Biochemist: The target is a DUF4313 domain-containing protein from Bacillota.

Target sequence: MIKVYTEVLGFNNLMYRYMSLPNSLSLADLAYYTLASYLSEEYADFVIESNGIPFACPNCEDEQFNKLPCASSIQPDFKEGDTFKMVYDLEEPFEIEIQVEKVDDIEEESSVINGRGFAIWDGFKEFQDYYYQSMELFKEYVKANDMNLSDFPVDEDLDIIELNKVLEDNFEELKDVYEGE

Starting minibinder: LKKLETNEELKEKIEEIIEEFYEKLEILEEEQTEKFYEKNKDKIDKLVEEVKEYEEFLKNPNATKAEIFFTKHKAKRTLRKLGVKLRQSRKAN

Folding the sequences together gives this model.
């Protein structure tokens, strides 16, 4: 297993996960588990960087990035201190850091051990930026855009038990969509 | 503070997305192998059903701006999923 810390940048450390994942992942699989742990249902293109080298998601549509090597084409030899940077959704980009904190030879089921923040708001990053900056600024921004607070999951708390019930299914769905089996 | 597009501008974008969806669907139906069709038919049929829901949504004169905005995002996701299928079909050739 690898123990992985991931954080969505710009949210004041209010959106993060600590996970136990298989040591045998492709770079794309690492991205899918990361997105699955944030309850993402948006199938946007991503780019994930390993050792300064950018890799595109499988079947990337973006003409600037679809010529990059594919993230499913490599299986990193995970080591403690390894870091990966992912940009998810090129129109409303979430910047996500991923750090390998521990590596062992134990085989277990994938799980979220700890975390904070319910979910990323696919397509609504700018609204979520305001939400984590100030509830008053968020309310002003929502009102300025003719929307209601009830349009957003503002009262949802992260439930680790419920997240772990859907983690593997969410991972498999993301993998199927990106890789197309 | 950033301003969103008007309701009419958002509806026009949804219509453009639906048009692009049907253009890509036509290409996929012409190019796909029988094996690809049999493997993917149910997933593609689900995307077509989603687009039909967006078409029906556009007939609602009382839709709120939030409903229109979220429908545009759903439509973009649906189009993106079809684009992935079209590229997979071309790689299978």
């Amino acid at each position: 297993m690898i123990k992985v810390y991931t954080e969505v940048l710009g949210f004041n450390n209010l959106m993060y996960r600590y996970m136990s994942l298989p040591n045998s992942l492709s770079l794309a699989d690492l991205a899918y588990y990361t997105l699955a742990s944030y309850l993402s249902e948006e199938y946007a293109d991503f780019v994930i960087e390993s050792n300064g080298i950018p890799f595109a998601c499988p079947n990337c549509e973006d003409e600037q990035f679809n010529k990059l090597p594919c993230a499913s084409s490599i299986q990193p030899d995970f080591k403690e201190g390894d870091t990966f940077k992912m940009v998810y959704d090129l129109e409303e980009p979430f910047e996500i850091e991923i750090q390998v904190e521990k590596v062992d030879d134990i085989e277990e089921e994938s799980s979220v051990i700890n975390g904070r923040g319910f979910a990323i708001w696919d397509g609504f990053k700018e609204f979520q930026d305001y939400y984590y900056q100030s509830m008053e600024l968020f309310k002003e921004y929502v009102k300025a855009n003719d929307m209601n607070l009830s349009d957003f999951p503002v009262d949802e708390d992260l439930d680790i038990i419920e997240l772990n019930k859907v983690l593997e299914d969410n991972f498999e769905e993301l993998k199927d969509v990106y890789e197309g089996e | 503070l950033k301003k969103l597009e008007t309701n009419e501008e958002l509806k026009e974008k949804i219509e453009e997305i639906i048009e692009e969806f049907y253009e890509k669907l036509e290409i996929l139906e012409e190019e796909q192998t029988e094996k690809f069709y049999e493997k993917n038919k149910d997933k593609i049929d689900k995307l077509v059903e989603e687009v039909k829901e967006y078409e029906e949504f556009l007939k609602n004169p009382n839709a709120t701006k939030a409903e229109i905005f979220f429908t545009k995002h759903k439509a973009k996701r649906t189009l993106r999923k079809l684009g992935v299928k079209l590229r997979q079909s071309r790689k299978a050739n």

Structural biologist: All structures and outcomes here are computed predictions, plausible but untested by experiment.

Biochemist: The first variant is Ala66Glu + Phe70Gln + His73Gln, in the binder's third helix. Ala66 sits against target Met147 and Asp151, Phe70 against target Phe124, and His73 against target Gly123. What happens?

Structural biologist: It scores below the starting design, which remains our template. No reliable pose emerges, but a glutamate beside target Asp151 and a missing aromatic ring could both hurt.

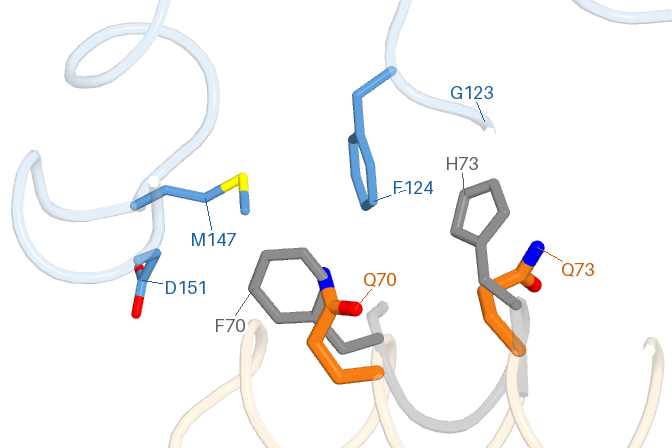
Phe70Gln and His73Gln overlaid on the template's pose near target Gly123 and Phe124, with old side chains gray, new ones orange and target residues blue. Each close-up shows one of several predicted models, with close polar atoms joined by dashes; the text counts only contacts that most of the models share.

Biochemist: What about Lys76Ile? That third-helix lysine forms a salt bridge with target Glu91.

Structural biologist: Predicted binding is essentially unchanged, and the template stays. Isoleucine finds no lasting partner, so the bridge appears dispensable.

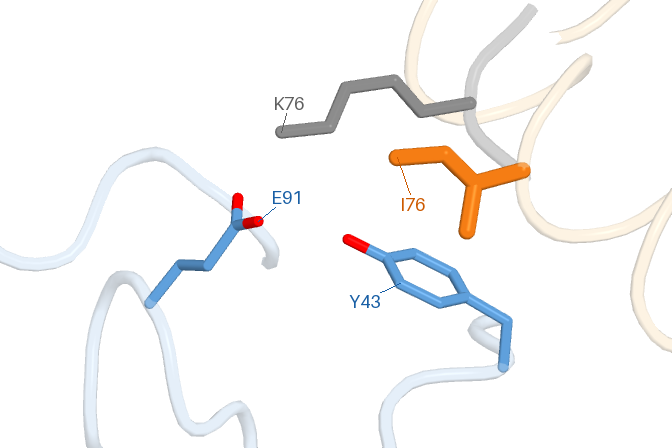
Lys76Ile with target Tyr43 and Glu91.

Biochemist: Phe70His + Lys81Tyr changes third-helix residues resting on target Phe124 and Tyr43, respectively. How does it fare?

Structural biologist: It is predicted to bind more weakly, and its placement is uncertain. Histidine may be too polar a partner for target Phe124, though either substitution could be responsible.

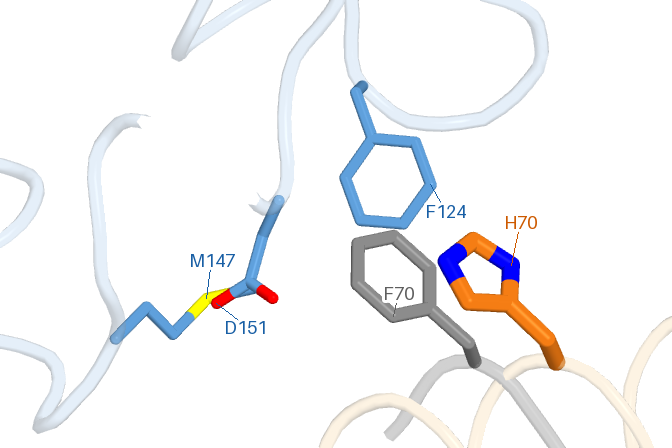
Phe70His overlaid on the template's pose, with target Phe124, Met147 and Asp151.

Biochemist: And His73Met + Gln88Asn? His73 touches target Gly123, while Gln88, farther along the helix, touches target Gly180.

Structural biologist: The modelled interaction gets stronger, and this becomes the template. Met73 lies against target Glu42 and Asn88 hydrogen-bonds to the backbone of target Glu179, although binder Lys2 loses its backbone hydrogen bond to target Asn145. The flexible methionine or the shorter amide may fit better; I cannot separate them.

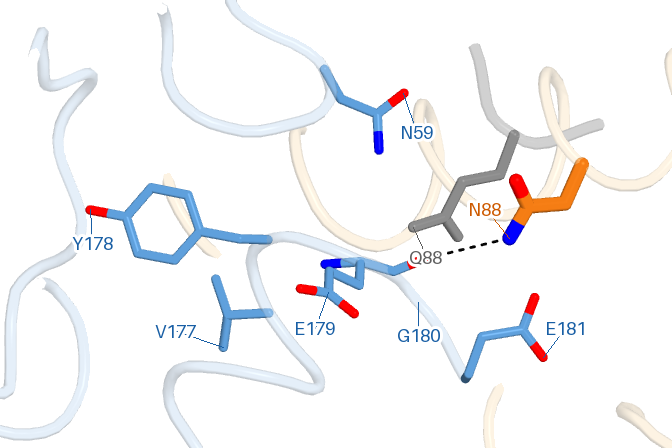
Gln88Asn with target Asn59 and Val177 through Glu181.

Biochemist: Next is Lys3Ile + Ala66Ser + Val84Asn. Lys3, in the N-terminal loop, grazes target Tyr141, Ala144 and Asn145. In the third helix, Ala66 meets target Asp151 and Val84 meets target Asn59.

Structural biologist: That scores far below the template, with no dependable pose. Making two small nonpolar contacts polar may spoil their packing, but the loop changes too.

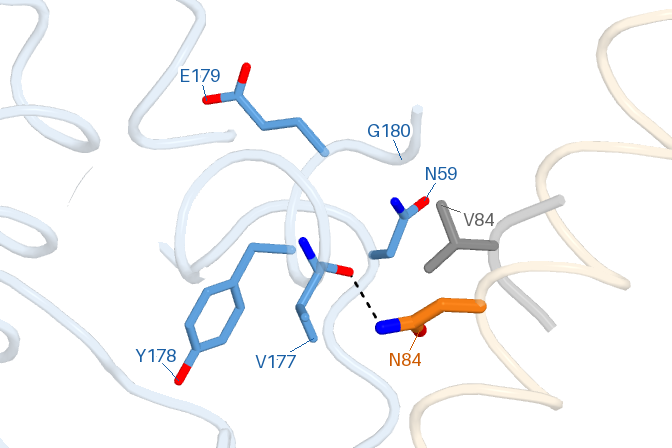
Val84Asn with target Asn59 and Val177 through Gly180.

Biochemist: What does Leu4Glu do alone? This loop leucine nestles against target Phe127 and Asn145, with a backbone hydrogen bond to the latter.

Structural biologist: The variant is predicted to bind much more weakly and cannot be placed with confidence. Stripping water from a carboxylate to set it against an aromatic ring is probably costly.

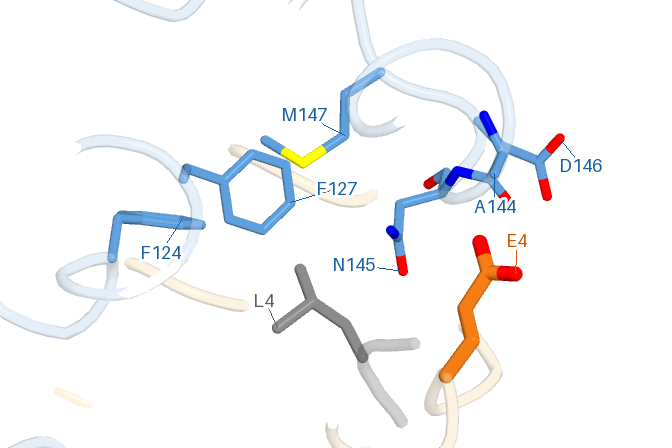
Leu4Glu overlaid on the template's pose, near target Phe127 and Asn145.

Biochemist: Consider Lys65Arg + Phe69Leu + Lys85Asn, all in the third helix. Lys65 brushes target Asn145 and Asp146, Phe69 contacts target Phe124, and Lys85 hydrogen-bonds to the backbone of target Gly180.

Structural biologist: The modelled interaction gets weaker. Arg65 gains a hydrogen bond to target Asn145 and Leu69 still reaches target Phe124, but Asn85 disengages. Binder Lys43 and Lys81 also lose salt bridges to target Asp176 and Glu173. Such losses may outweigh the gains, which include a bridge from binder Lys24 to target Glu61.

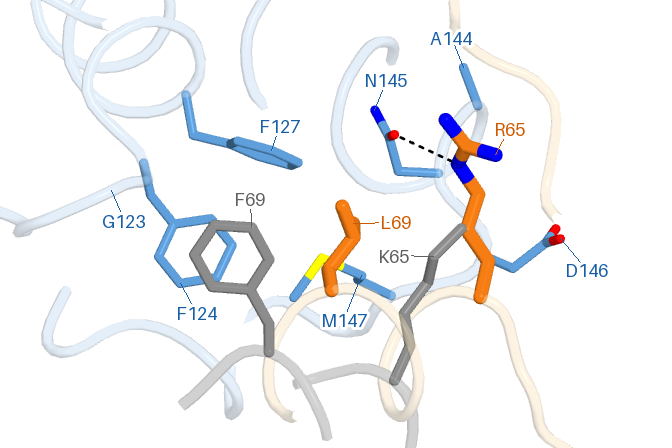
Phe69Leu and Lys65Arg with target Phe124, Asn145 and Asp146.

Biochemist: How about Thr6Ser + Val84Ala + Asn93Gln? Val84 leans on target Asn59; the other two are loop residues without stable target contacts.

Structural biologist: It scores above the template and replaces it. Ala84 now meets target Val177, while Ser6 and Gln93 stay unengaged. Binder Lys85 gains a salt bridge to target Asp176, and binder Arg80 and Asn88 pick up target Ala44 and Gly180. The smaller alanine may let the helix settle better, though its effect is not isolated.

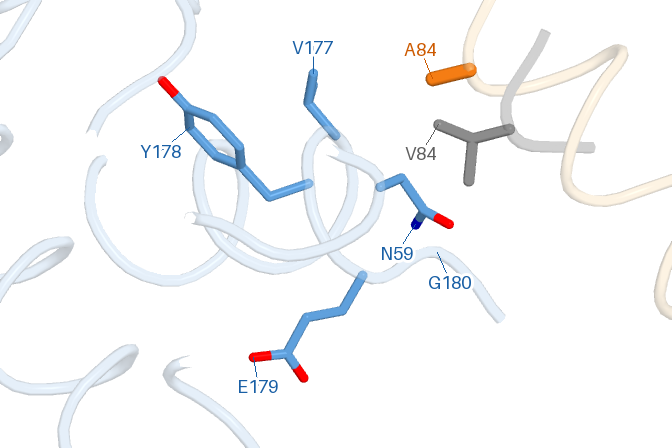
Val84Ala with target Asn59, Val177 and Gly180.

Biochemist: Binder Phe70 now lies among target Phe124, Asp151 and Phe152. What does Phe70Ala do?

Structural biologist: It is predicted to bind more weakly. Alanine keeps none of those contacts, and binder Lys85 loses its bridge. The large ring apparently fills space that a methyl group cannot.

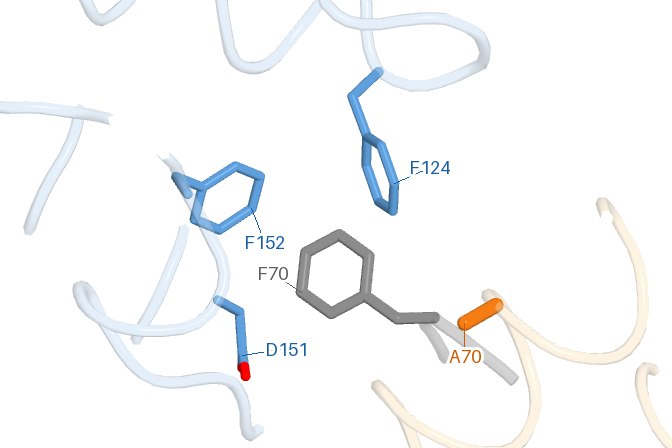
Phe70Ala with target Phe124, Asp151 and Phe152.

Biochemist: Take Lys43Asp + Arg77Met + Arg87Lys. Second-helix Lys43 pairs with target Asp176. In the third helix, Arg77 pairs with target Glu41 and touches target Tyr43, while Arg87 touches target Asn59 and hydrogen-bonds to the backbone of target Val177.

Structural biologist: This scores far below the template. The binding geometry is unresolved, but removing two positive charges and adding a negative one probably suits this acidic surface poorly.

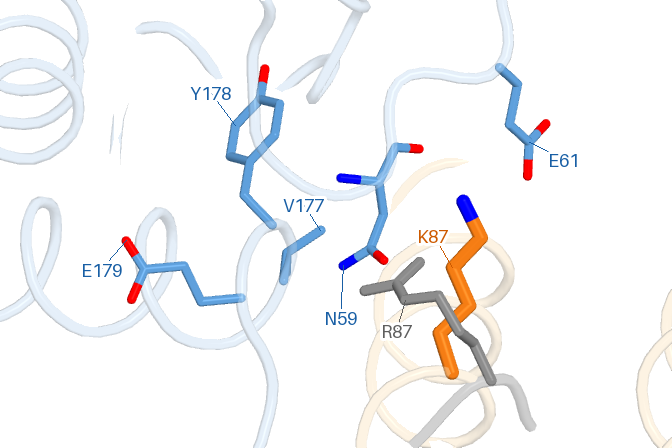
Arg87Lys overlaid on the template's pose, with target Asn59, Glu61 and Val177.

Biochemist: And Lys39Glu? This second-helix lysine pairs with target Glu181 in the starting design but has no consistent partner in the template.

Structural biologist: The modelled interaction weakens. Glu39 has no partner either, and binder Lys85 loses its bridge to target Asp176. Local contacts don't explain this; longer-range repulsion from the acidic target might.

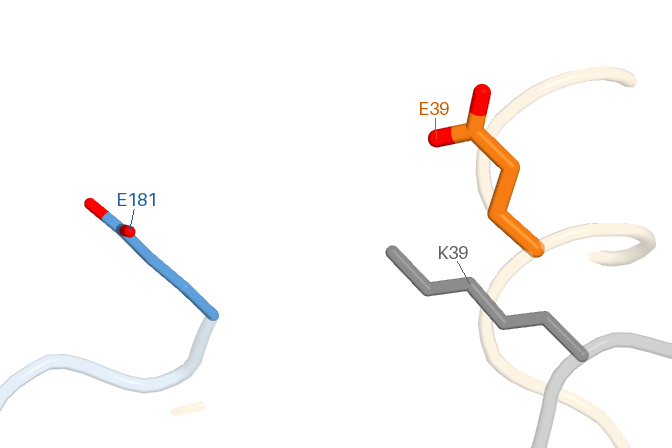
Lys39Glu with target Glu181.

Biochemist: What of Leu4Phe + Lys46Gln + Lys52Glu? Leu4 contacts target Phe127 and Asn145, while neither second-helix lysine steadily touches the target.

Structural biologist: It is predicted to bind far more weakly. Phe4 preserves the leucine's contacts, yet binder Lys43 and Lys85 both lose their bridges to target Asp176. Reduced positive charge or extra bulk in the loop could be the cause.

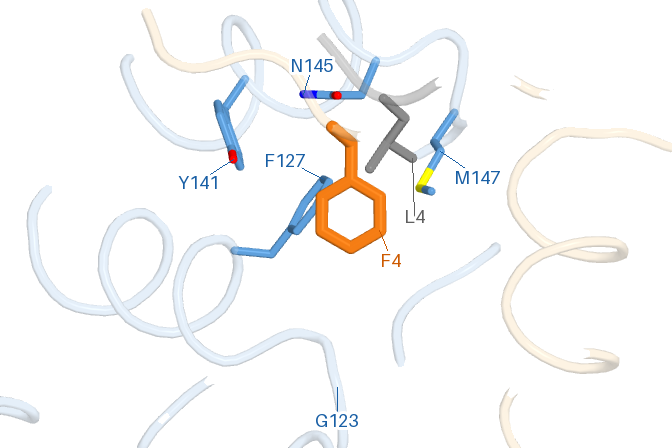
Leu4Phe with target Phe127, Tyr141 and Asn145.

Biochemist: Then comes Phe70Ile + Lys85His, changing the ring beside target Phe124, Asp151 and Phe152 and the lysine paired with target Asp176.

Structural biologist: The variant scores far below the template and has no trustworthy pose. Branched isoleucine may not reproduce the ring's packing, and mostly neutral histidine is unlikely to sustain the bridge.

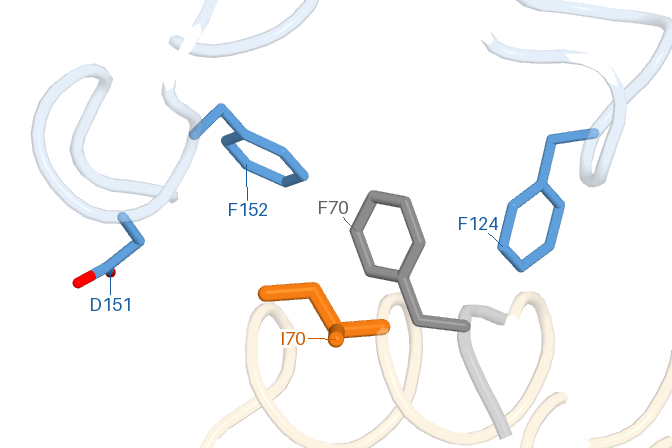
Phe70Ile with target Phe124, Asp151 and Phe152.

Biochemist: How does Leu1Phe + Leu4Glu + Lys39Gln compare? In the loop, Leu1 rests on target Glu140 and Tyr141, and Leu4 on target Phe127 and Asn145. Lys39 has no regular contact.

Structural biologist: The modelled interaction gets much weaker. Phe1 meets target Tyr130 and Tyr141, but Glu4 only skims target Asn145, Gln39 stays free, and both bridges to target Asp176 vanish. Given its earlier effect alone, Leu4Glu could account for much of this.

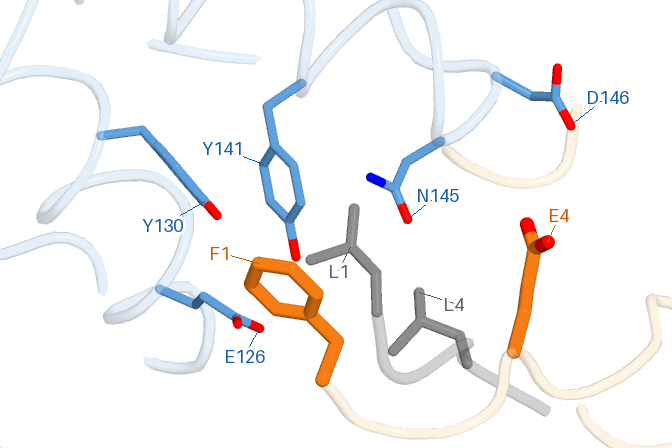
Leu1Phe and Leu4Glu near target Tyr130, Tyr141 and Asn145, with the template overlaid on the variant's pose.

Biochemist: And Lys2Arg + Lys65Trp + Arg87His? Loop residue Lys2 touches target Glu126 and makes a backbone hydrogen bond to target Tyr141. Lys65 lightly contacts target Asn145 through Met147, and Arg87 engages target Asn59 and Val177.

Structural biologist: It is predicted to bind much more weakly. Without a credible pose, the cause is unclear. Tryptophan might crowd its neighbours, or histidine might fall short of the backbone that arginine reaches.

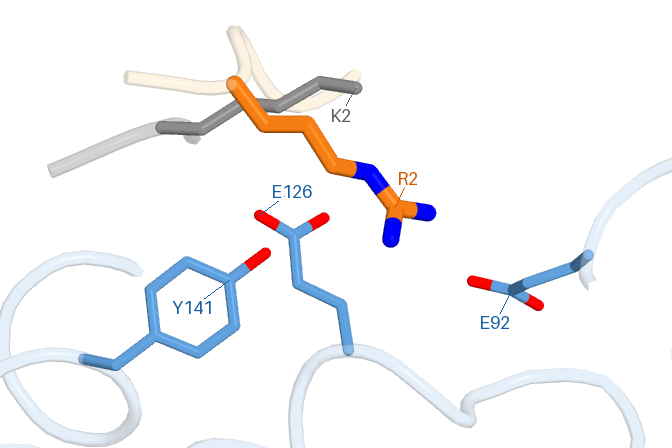
Lys2Arg overlaid on the template's pose, with target Glu92, Glu126 and Tyr141.

Biochemist: What about Ala66Ser by itself? The alanine sits against target Met147 and Asp151.

Structural biologist: It scores far below the template, even though serine hydrogen-bonds to target Asp151. That bond probably fails to repay the lost nonpolar packing and the cost of dehydrating a hydroxyl. This also fits both earlier variants with polar residues here.

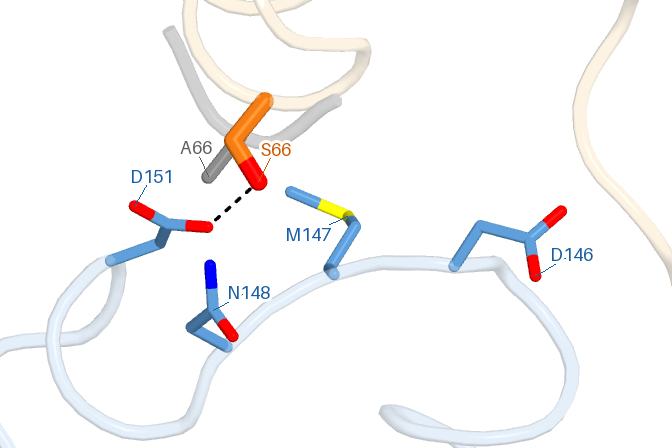
Ala66Ser with target Met147 and Asp151.

Biochemist: Next is Lys3Asn + Lys39Thr + Arg77Lys. Lys3 contacts target Ala144, Lys39 is unpaired, and Arg77 bridges to target Glu41 while lying against target Tyr43.

Structural biologist: The modelled interaction becomes far weaker. Asn3 makes only glancing contact, and Thr39 nothing steady. Lys77 keeps target Tyr43 but loses the salt bridge, and both bridges to target Asp176 disappear. Arginine's reach may matter, as may the two charges removed.

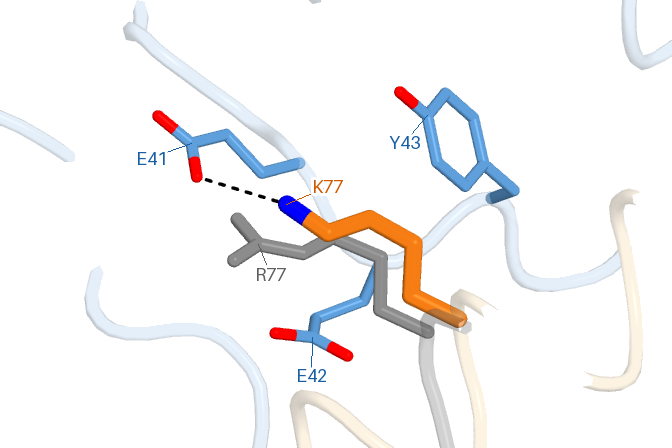
Arg77Lys with target Glu41, Glu42 and Tyr43.

Biochemist: What does Arg80Val do? This third-helix arginine forms a salt bridge with target Glu42, hydrogen-bonds to its backbone, and touches target Tyr43 and Ala44.

Structural biologist: The variant is predicted to bind more tightly and becomes the template. Val80 retains only the contact with target Tyr43, while binder Arg77 gains contact with target Glu42. Valine may supply packing with less flexibility to lose, leaving the neighbouring arginine to serve the acidic loop.

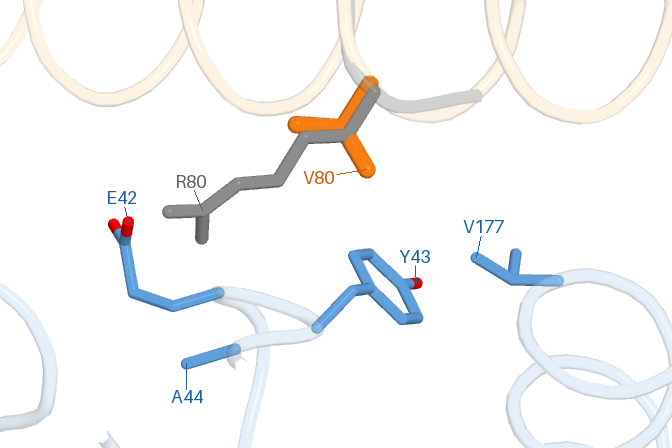
Arg80Val with target Glu42, Tyr43, Ala44 and Val177.

Biochemist: Which design comes out best overall?

Structural biologist: That one, which scores far above the start and carries Thr6Ser + His73Met + Arg80Val + Val84Ala + Gln88Asn + Asn93Gln.

Final sequence: LKKLESNEELKEKIEEIIEEFYEKLEILEEEQTEKFYEKNKDKIDKLVEEVKEYEEFLKNPNATKAEIFFTKMKAKRTLVKLGAKLRNSRKAQ

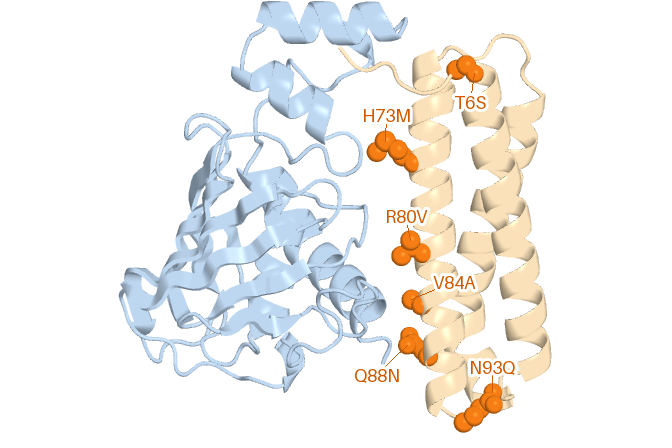
The final complex, with the target pale blue, the binder pale orange and side chains that differ from the start as orange spheres.

Biochemist: So what does this target want from a binder?

Structural biologist: The predictions favor nonpolar packing flanked by positive charge. Single substitutions support leucine at binder position 4 against target Phe127, alanine at 66 against target Met147, and phenylalanine at 70 against target Phe124 and Phe152. Binder Leu1, Phe69 and Met73 extend that surface. Farther along, compact Val80 suits target Tyr43. Binder Ala84 meets target Val177 and Asn88 bonds to the backbone of target Gly180, though neither is tested alone.

Around this packing, the favored design pairs binder Arg77 with target Glu41 and Glu42, binder Lys81 with target Glu173, and binder Lys43 and Lys85 with target Asp176. Binder Arg87 reaches the backbone of target Val177. Support for these comes from combined substitutions, so it is less certain.

The predictions argue against glutamate at binder positions 4 and 39, a polar side chain at 66, and giving up the phenylalanine at 70. They also discourage keeping polar contacts for their own sake: the salt bridge from position 76 appears optional, and valine at 80 is favored over an arginine that makes one.